Scientist: The target is a DUF7668 domain-containing protein: MNKIEVEKNEEEELPIPDLWRPTFKAIVNAFVQKNYELSSGINNVNPVLENTAEQIKEYIEDYGEVLIELPDETWNTSVYICYGNYWNVLIDLYTEGEGLSDLVLKAEVRENNTEYLFDIRMVYVP

The starting binder is a nanobody: QVQLQESGGGLVQAGGSLRLSCTYSGQTFSIYFMGWFRQAPGKERETVATIGRSGKFTQYADAVKGRFTISRDNAKDTVYLEMNSLKPEDTAVYYCASSRLGLRGGGIDNWGQGTQVTVSS

Modelled complex:
Amino acid sequence: MNKIEVEKNEEEELPIPDLWRPTFKAIVNAFVQKNYELSSGINNVNPVLENTAEQIKEYIEDYGEVLIELPDETWNTSVYICYGNYWNVLIDLYTEGEGLSDLVLKAEVRENNTEYLFDIRMVYVP
Amino acid sequence: QVQLQESGGGLVQAGGSLRLSCTYSGQTFSIYFMGWFRQAPGKERETVATIGRSGKFTQYADAVKGRFTISRDNAKDTVYLEMNSLKPEDTAVYYCASSRLGLRGGGIDNWGQGTQVTVSS
Repeated sequence: MNKIEVEKNEEEELPIPDLWRPTFKAIVNAFVQKNYELSSGINNVNPVLENTAEQIKEYIEDYGEVLIELPDETWNTSVYICYGNYWNVLIDLYTEGEGLSDLVLKAEVRENNTEYLFDIRMVYVP
Repeated sequence: QVQLQESGGGLVQAGGSLRLSCTYSGQTFSIYFMGWFRQAPGKERETVATIGRSGKFTQYADAVKGRFTISRDNAKDTVYLEMNSLKPEDTAVYYCASSRLGLRGGGIDNWGQGTQVTVSS
């Protein structure tokens, strides 16, 4: 099998691996369409719990700018860091009026056999 | 790695003004949530003001609303605190702080060394 290993560096934040980028783009595209539960399903992404989806909706819709699809610029600043048995991921979100916004998507990624499993934790303003 | 350096503190009479600056050095300033905090003798450190990454969204402690203005210049990697109508109770050491994950709940990644502001009556 030609699985590409994601670095398990517990000491540094690292750029988002190329192999995860399509999944995060799909997640954010769903949020742009106001599908906060990810009801259509995204491969290897766990369902978003009702309370989590409501939190995400509040932060995005009450933010005051319109969320847009992830541009390539996000990969210059979005990061992950290994926390032993999972990776903590921060994706910088963009809005039409600002470009880089205050909104950050927080997710966790775990190995699941030969694949990666994604859990959406929150969207927030730091 | 990341360093925060405050400047602009000093002695000022009540009713006066000061502008604090905090220069950030390190990786990409624009992704960090920034804030000003203060600590008076014998008191706990408290939030004064916070500012989002674009500079558009700000929050203020009730005690400083209408008198203090936080701003940032991402081209100069600097955050400011414009302090007007200063009162003796504003006397404190003022700290700049940065956070990738948010300043709420103790999520501070880095603190500056602090700058003394003293407001005489």

Where does it sit?

Colleague: Structures and binding outcomes here are all computer predictions, not measurements. Numbering runs sequentially along each chain, without an antibody scheme. The site mixes acidic and hydrophobic residues. Binder R53 and R100 form salt bridges with target D92, and binder K56 with target E65. Binder I31, F33, F57 and L101 rest against target T77, P126, Y63 and L90, respectively. This is our first template, the running best against which each trial is judged.

Scientist: Does S30Y/R100G improve recognition of the target?

Colleague: No, predicted recognition is about the same. In CDR1, Y30 lies against target L100, which serine only grazed. In CDR3, glycine gives up the salt bridge to target D92. The pose shifts, bringing binder L101 against target V104 and binder L103 against target E13. Gains may offset losses. The template stays.

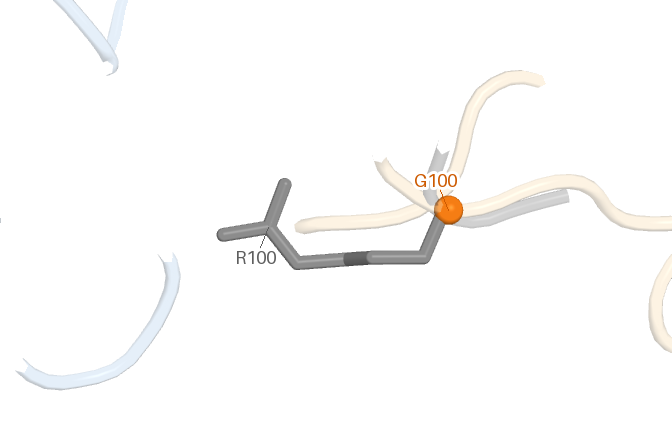
R100G, with the old binder overlaid on the new pose, the old residue gray and the new orange; target residues, blue in other close-ups, are too distant to draw. The close-ups each come from a single predicted structure, whose polar contacts are dashed; only those that persist from model to model count as bonds in the text.

Scientist: Any binding benefit from F33M?

Colleague: No predicted benefit, no harm. This CDR1 position loses its packing against target P126. As the binder shifts, its S54 trades target E98 for D102 as a hydrogen-bond partner, and its K56 pairs with target E98, perhaps compensating. We keep phenylalanine.

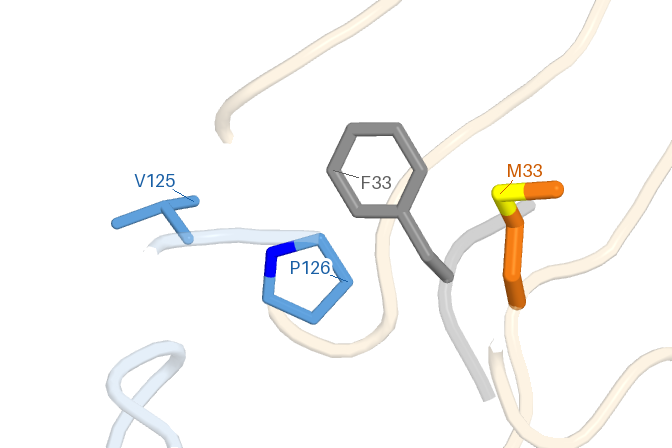
F33M beside target V125 and P126.

Scientist: What is the expected outcome of L103I?

Colleague: Probably unchanged binding, so it isn't kept. This CDR3 leucine only brushes target P126, and isoleucine finds no lasting partner, so little seems at stake.

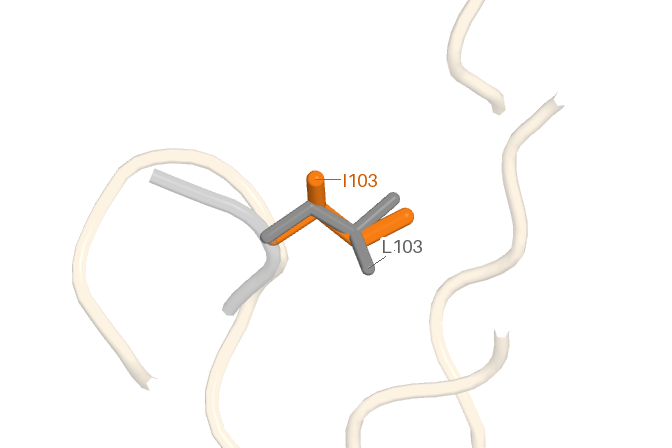
L103I, with the old binder overlaid on the new pose and no target residue near enough to draw.

Scientist: Does S54I do anything to binding at all?

Colleague: Not really, it's modelled as neutral. In CDR2, isoleucine still touches target E98 but lacks the hydroxyl that hydrogen-bonded to it. Binder F57 gains packing against target V125, while binder K56 loses packing against target E65. The template is unchanged.

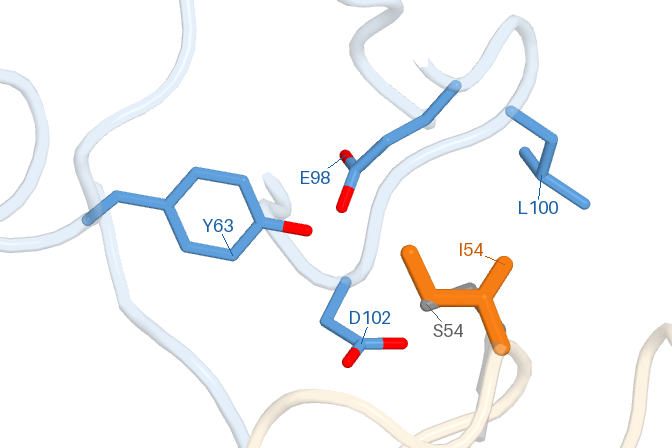
S54I with target Y63, E98, L100 and D102.

Scientist: Does K56R/F57R make this binder stickier?

Colleague: Yes, it's predicted to be stickier. In CDR2, R56 preserves the salt bridge to target E65. R57 lies against target Y63 as phenylalanine did, and adds a hydrogen bond to its backbone. Arginine can both pack and donate hydrogen bonds, which plausibly suits this acidic area, though neither edit is tested alone. Both enter the template.

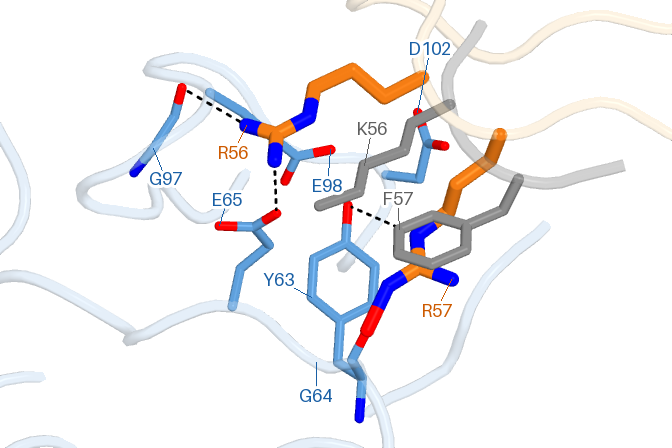
K56R/F57R with target residues including Y63, E65, E98 and D102.

Scientist: Does G52S/G102P confer improved recognition?

Colleague: Yes, predicted recognition improves greatly. In CDR2, G52 hardly reached target D102, whereas serine hydrogen-bonds to it and touches target P126. In CDR3, G102 had no stable partner, whereas proline lies across target Y124, V125 and P126. The pose adjusts: binder F33 moves from target P126 to V104, and binder R53 gains a hydrogen bond to the backbone of target L103.

Both edits may fill empty space, and proline may stiffen its loop, but the credit can't be divided. Both are carried forward.

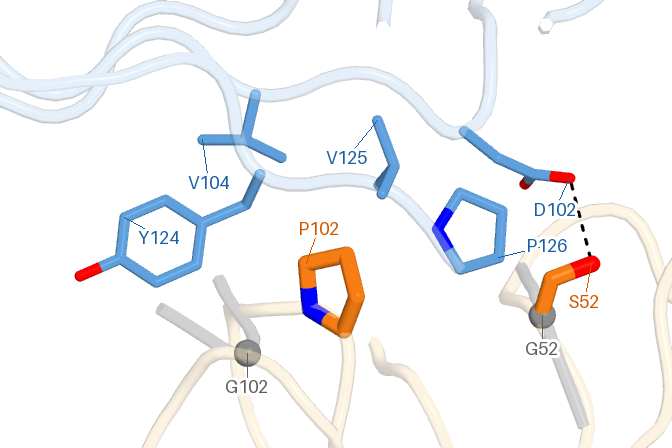
G52S/G102P with target D102, V104, Y124, V125 and P126, the old binder overlaid on the new pose.

Scientist: Is there any benefit from L101V?

Colleague: Yes, a predicted benefit. Leucine touched target L90, V104 and Y124, and valine retains L90 and Y124. Losing a contact doesn't explain the gain, though the compact side chain may fit this hydrophobic patch more easily. V101 joins the template.

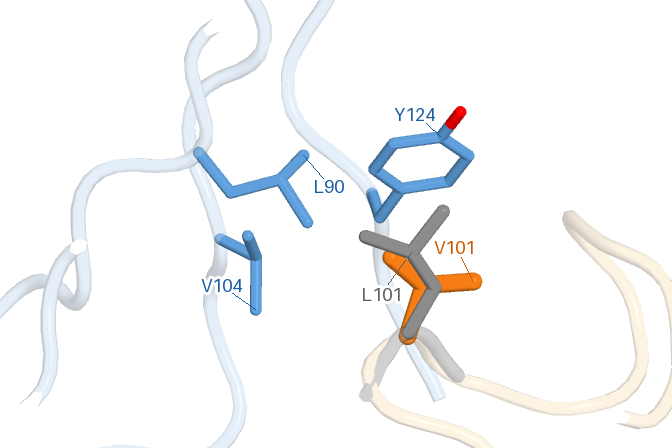
L101V with target L90, V104 and Y124.

Scientist: What should we expect from V101H?

Colleague: Probably much diminished binding. Histidine keeps target L90 but loses Y124, and in the shifted pose binder P102 leaves target V125. A larger, polar ring seems ill suited to this patch. Valine stays.

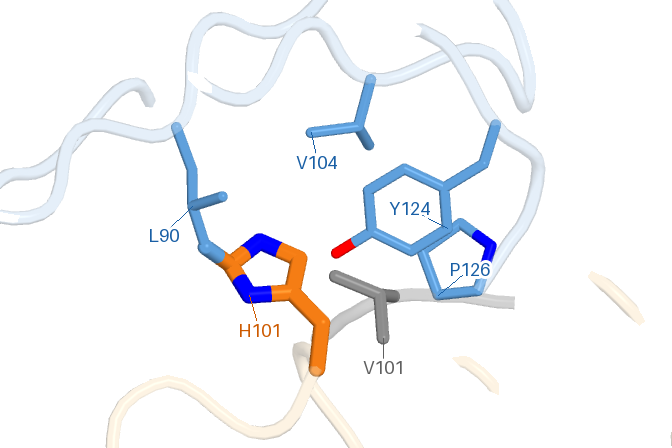
V101H with target L90, V104, Y124 and P126.

Scientist: Does I31N/F33L affect binding at all?

Colleague: Yes, it's predicted to weaken it sharply. In the template, I31 rests against target T77, and F33 against target D102 and V104. The variant can't be placed reliably, so its contacts are unknown. Making one side chain polar and shrinking the other may undermine CDR1 packing. Neither edit is kept.

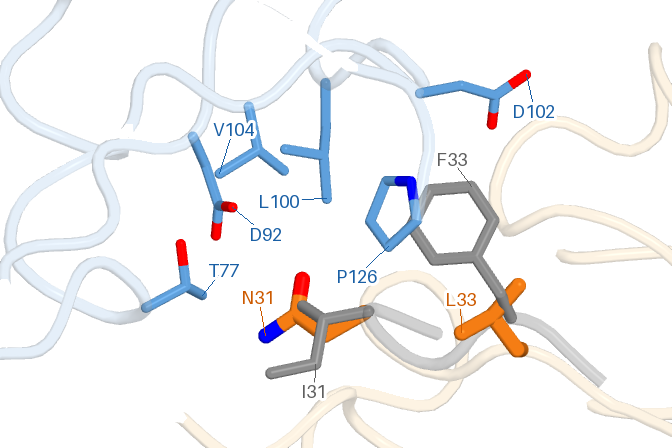
I31N/F33L with target residues including T77, D102, V104 and P126.

Scientist: Is the binder stickier with R100K/P102L?

Colleague: No, it's modelled as far less sticky. R100 paired with target D92 and hydrogen-bonded to the backbone of target T77. Lysine, despite its matching charge, merely grazes target E13. Leucine trades proline's packing along target Y124 to P126 for glancing contact with target L90 and Y124, and the pose moves. Shape may matter at either position. The template stands.

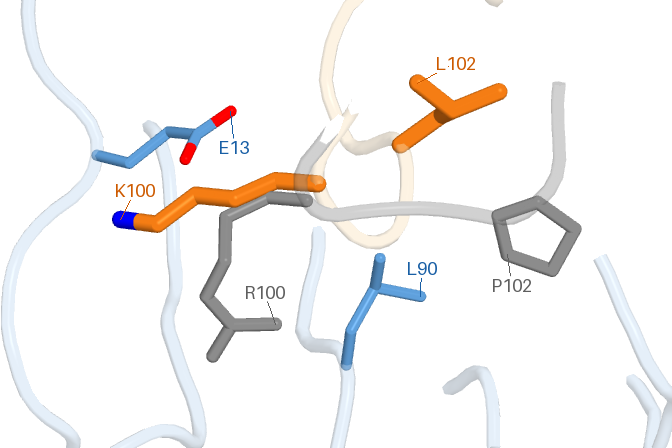
R100K/P102L with target E13 and L90, the old binder overlaid on the new pose.

Scientist: Does I31L/R57T improve recognition?

Colleague: No, predicted recognition worsens greatly. L31 still touches target T77. In the current template, R57 hydrogen-bonds to target Y63, packs against it and target P126, and forms salt bridges with target E98 and D102. Short, uncharged threonine keeps only the P126 contact. That is the likelier cause, although it isn't isolated. Both edits are dropped.

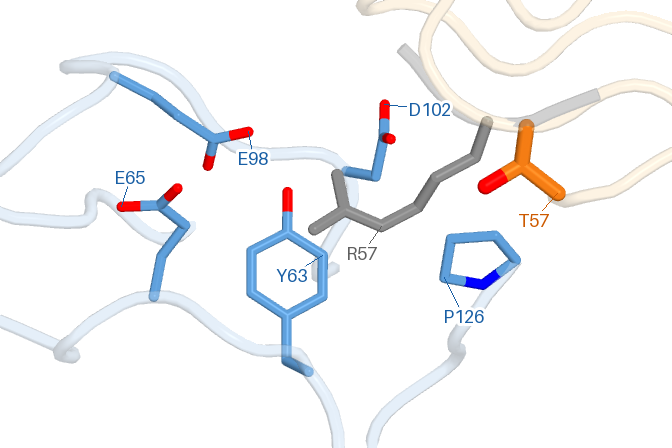
R57T with target Y63, E65, E98, D102 and P126.

Scientist: Any binding benefit from I31M/R53S?

Colleague: None, it's a major predicted liability, and no trustworthy pose emerges. R53 paired with target D92, lay against target L100 and D102, and hydrogen-bonded to the backbone of target S101 and L103. Serine presumably lacks the reach and charge for that, while methionine might disturb the packing against target T77. We keep the template.

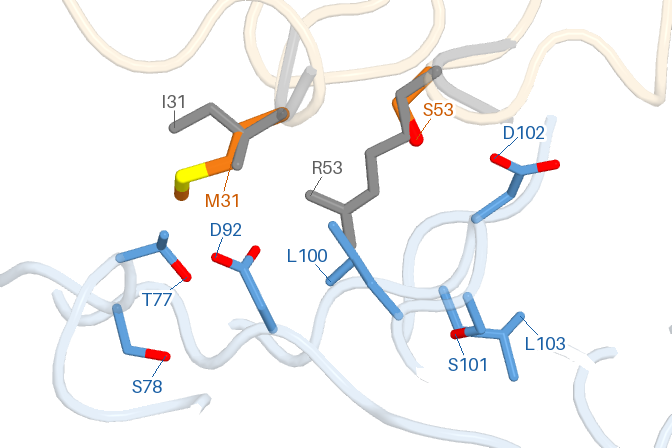
I31M/R53S overlaid on the earlier pose, with target residues including T77, D92, L100, S101, D102 and L103.

Scientist: What is the expected binding outcome of S52I?

Colleague: Probably far weaker binding, with no dependable placement. Isoleucine can't reproduce serine's hydrogen bond to target D102, and its bulk may crowd the space beside target P126. Serine remains.

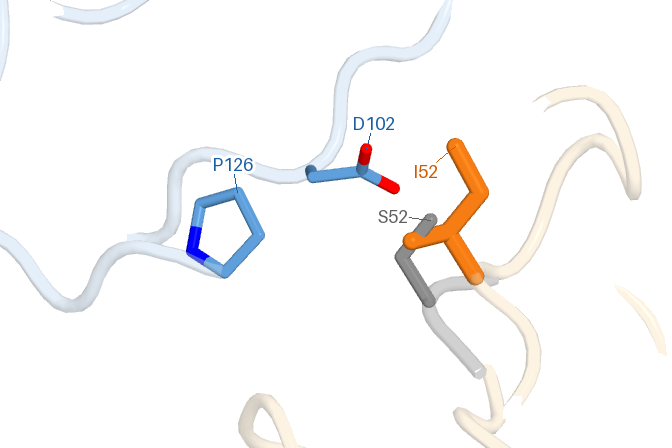
S52I beside target D102 and P126.

Scientist: Does T28I/V101A do anything to binding?

Colleague: Yes, computed binding weakens greatly. Binder position 28 only skims target T77 either way. Alanine holds target L90 but loses Y124, as histidine did, suggesting it is too small to span the patch. Binder R104 also lets go of target P126, and binder R57 loses its salt bridge to target E98. The edits aren't tested separately, and neither is retained.

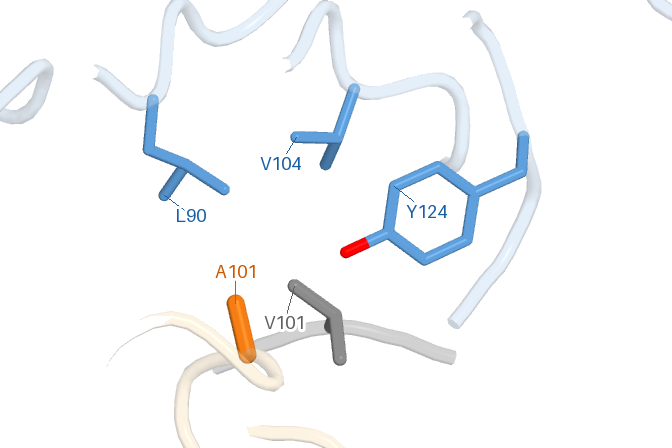
V101A with target L90, V104 and Y124.

Scientist: Does R53N/R100H make it stickier?

Colleague: No, it's predicted to be much less sticky, and its pose is uncertain. Both arginines paired with target D92. Shorter, largely uncharged replacements probably can't serve that carboxylate. The arginines stay.

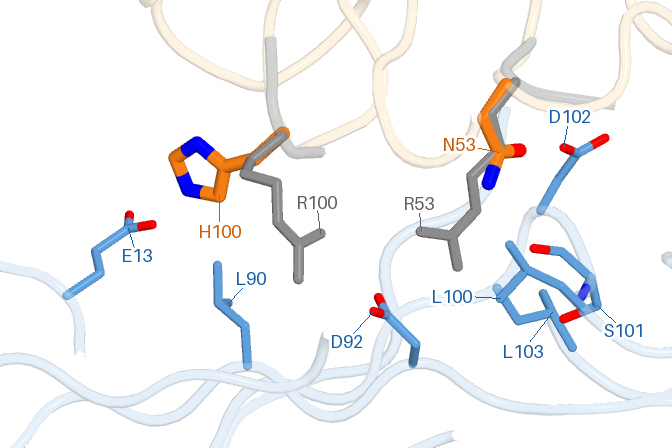
R53N/R100H overlaid on the earlier pose, with target residues including L90, D92, L100 and D102.

Scientist: Does R100Y/R104M confer improved recognition?

Colleague: No, predicted recognition falls steeply, leaving no reliable pose. R100 engaged target D92 and T77, while R104 lay against target P126 and hydrogen-bonded to its backbone. Removing positive charge and hydrogen-bond donors from CDR3 plausibly hurts against this acidic target. Neither edit is adopted.

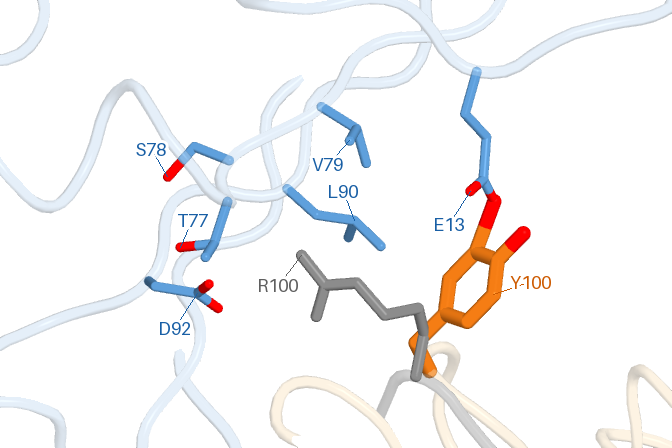
R100Y with target E13, T77, S78, V79, L90 and D92.

Scientist: Which design comes out best overall?

Colleague: The one carrying G52S/K56R/F57R/L101V/G102P, with a confidently modelled interface and far better predicted binding than the start: QVQLQESGGGLVQAGGSLRLSCTYSGQTFSIYFMGWFRQAPGKERETVATISRSGRRTQYADAVKGRFTISRDNAKDTVYLEMNSLKPEDTAVYYCASSRVPLRGGGIDNWGQGTQVTVSS

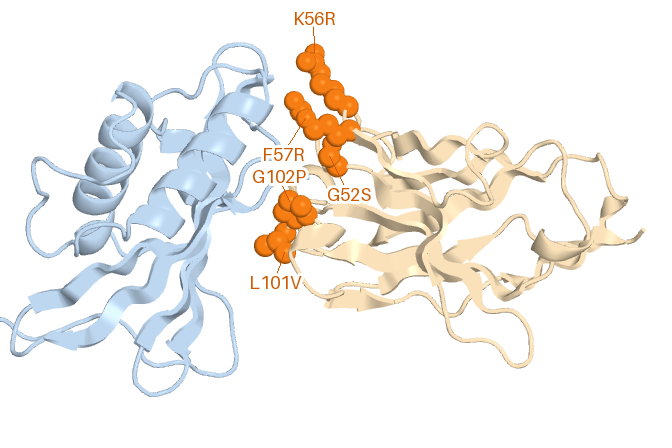
The final complex, with the target pale blue, the binder pale orange and side chains that differ from the start as orange spheres.

Scientist: So what does this target want from a binder?

Colleague: The predictions favor arginines facing its acids: binder R53 and R100 at target D92, binder R56 at target E65, and binder R57 at target E98 and D102. They also favor a small hydrogen-bond donor, serine, at binder position 52 beside target D102.

The hydrophobic surface appears to suit compact side chains, with binder V101 against target L90 and Y124, and binder P102 along target Y124 to P126. Binder I31, F33 and R104 add packing against target T77, V104 and P126, respectively.

The predictions argue against isoleucine at binder position 52 and histidine at 101. Less certainly, because those edits come in pairs, they disfavor alanine at 101, replacing I31 and F33 together, and giving up P102 or the interface arginines once this arrangement is in place.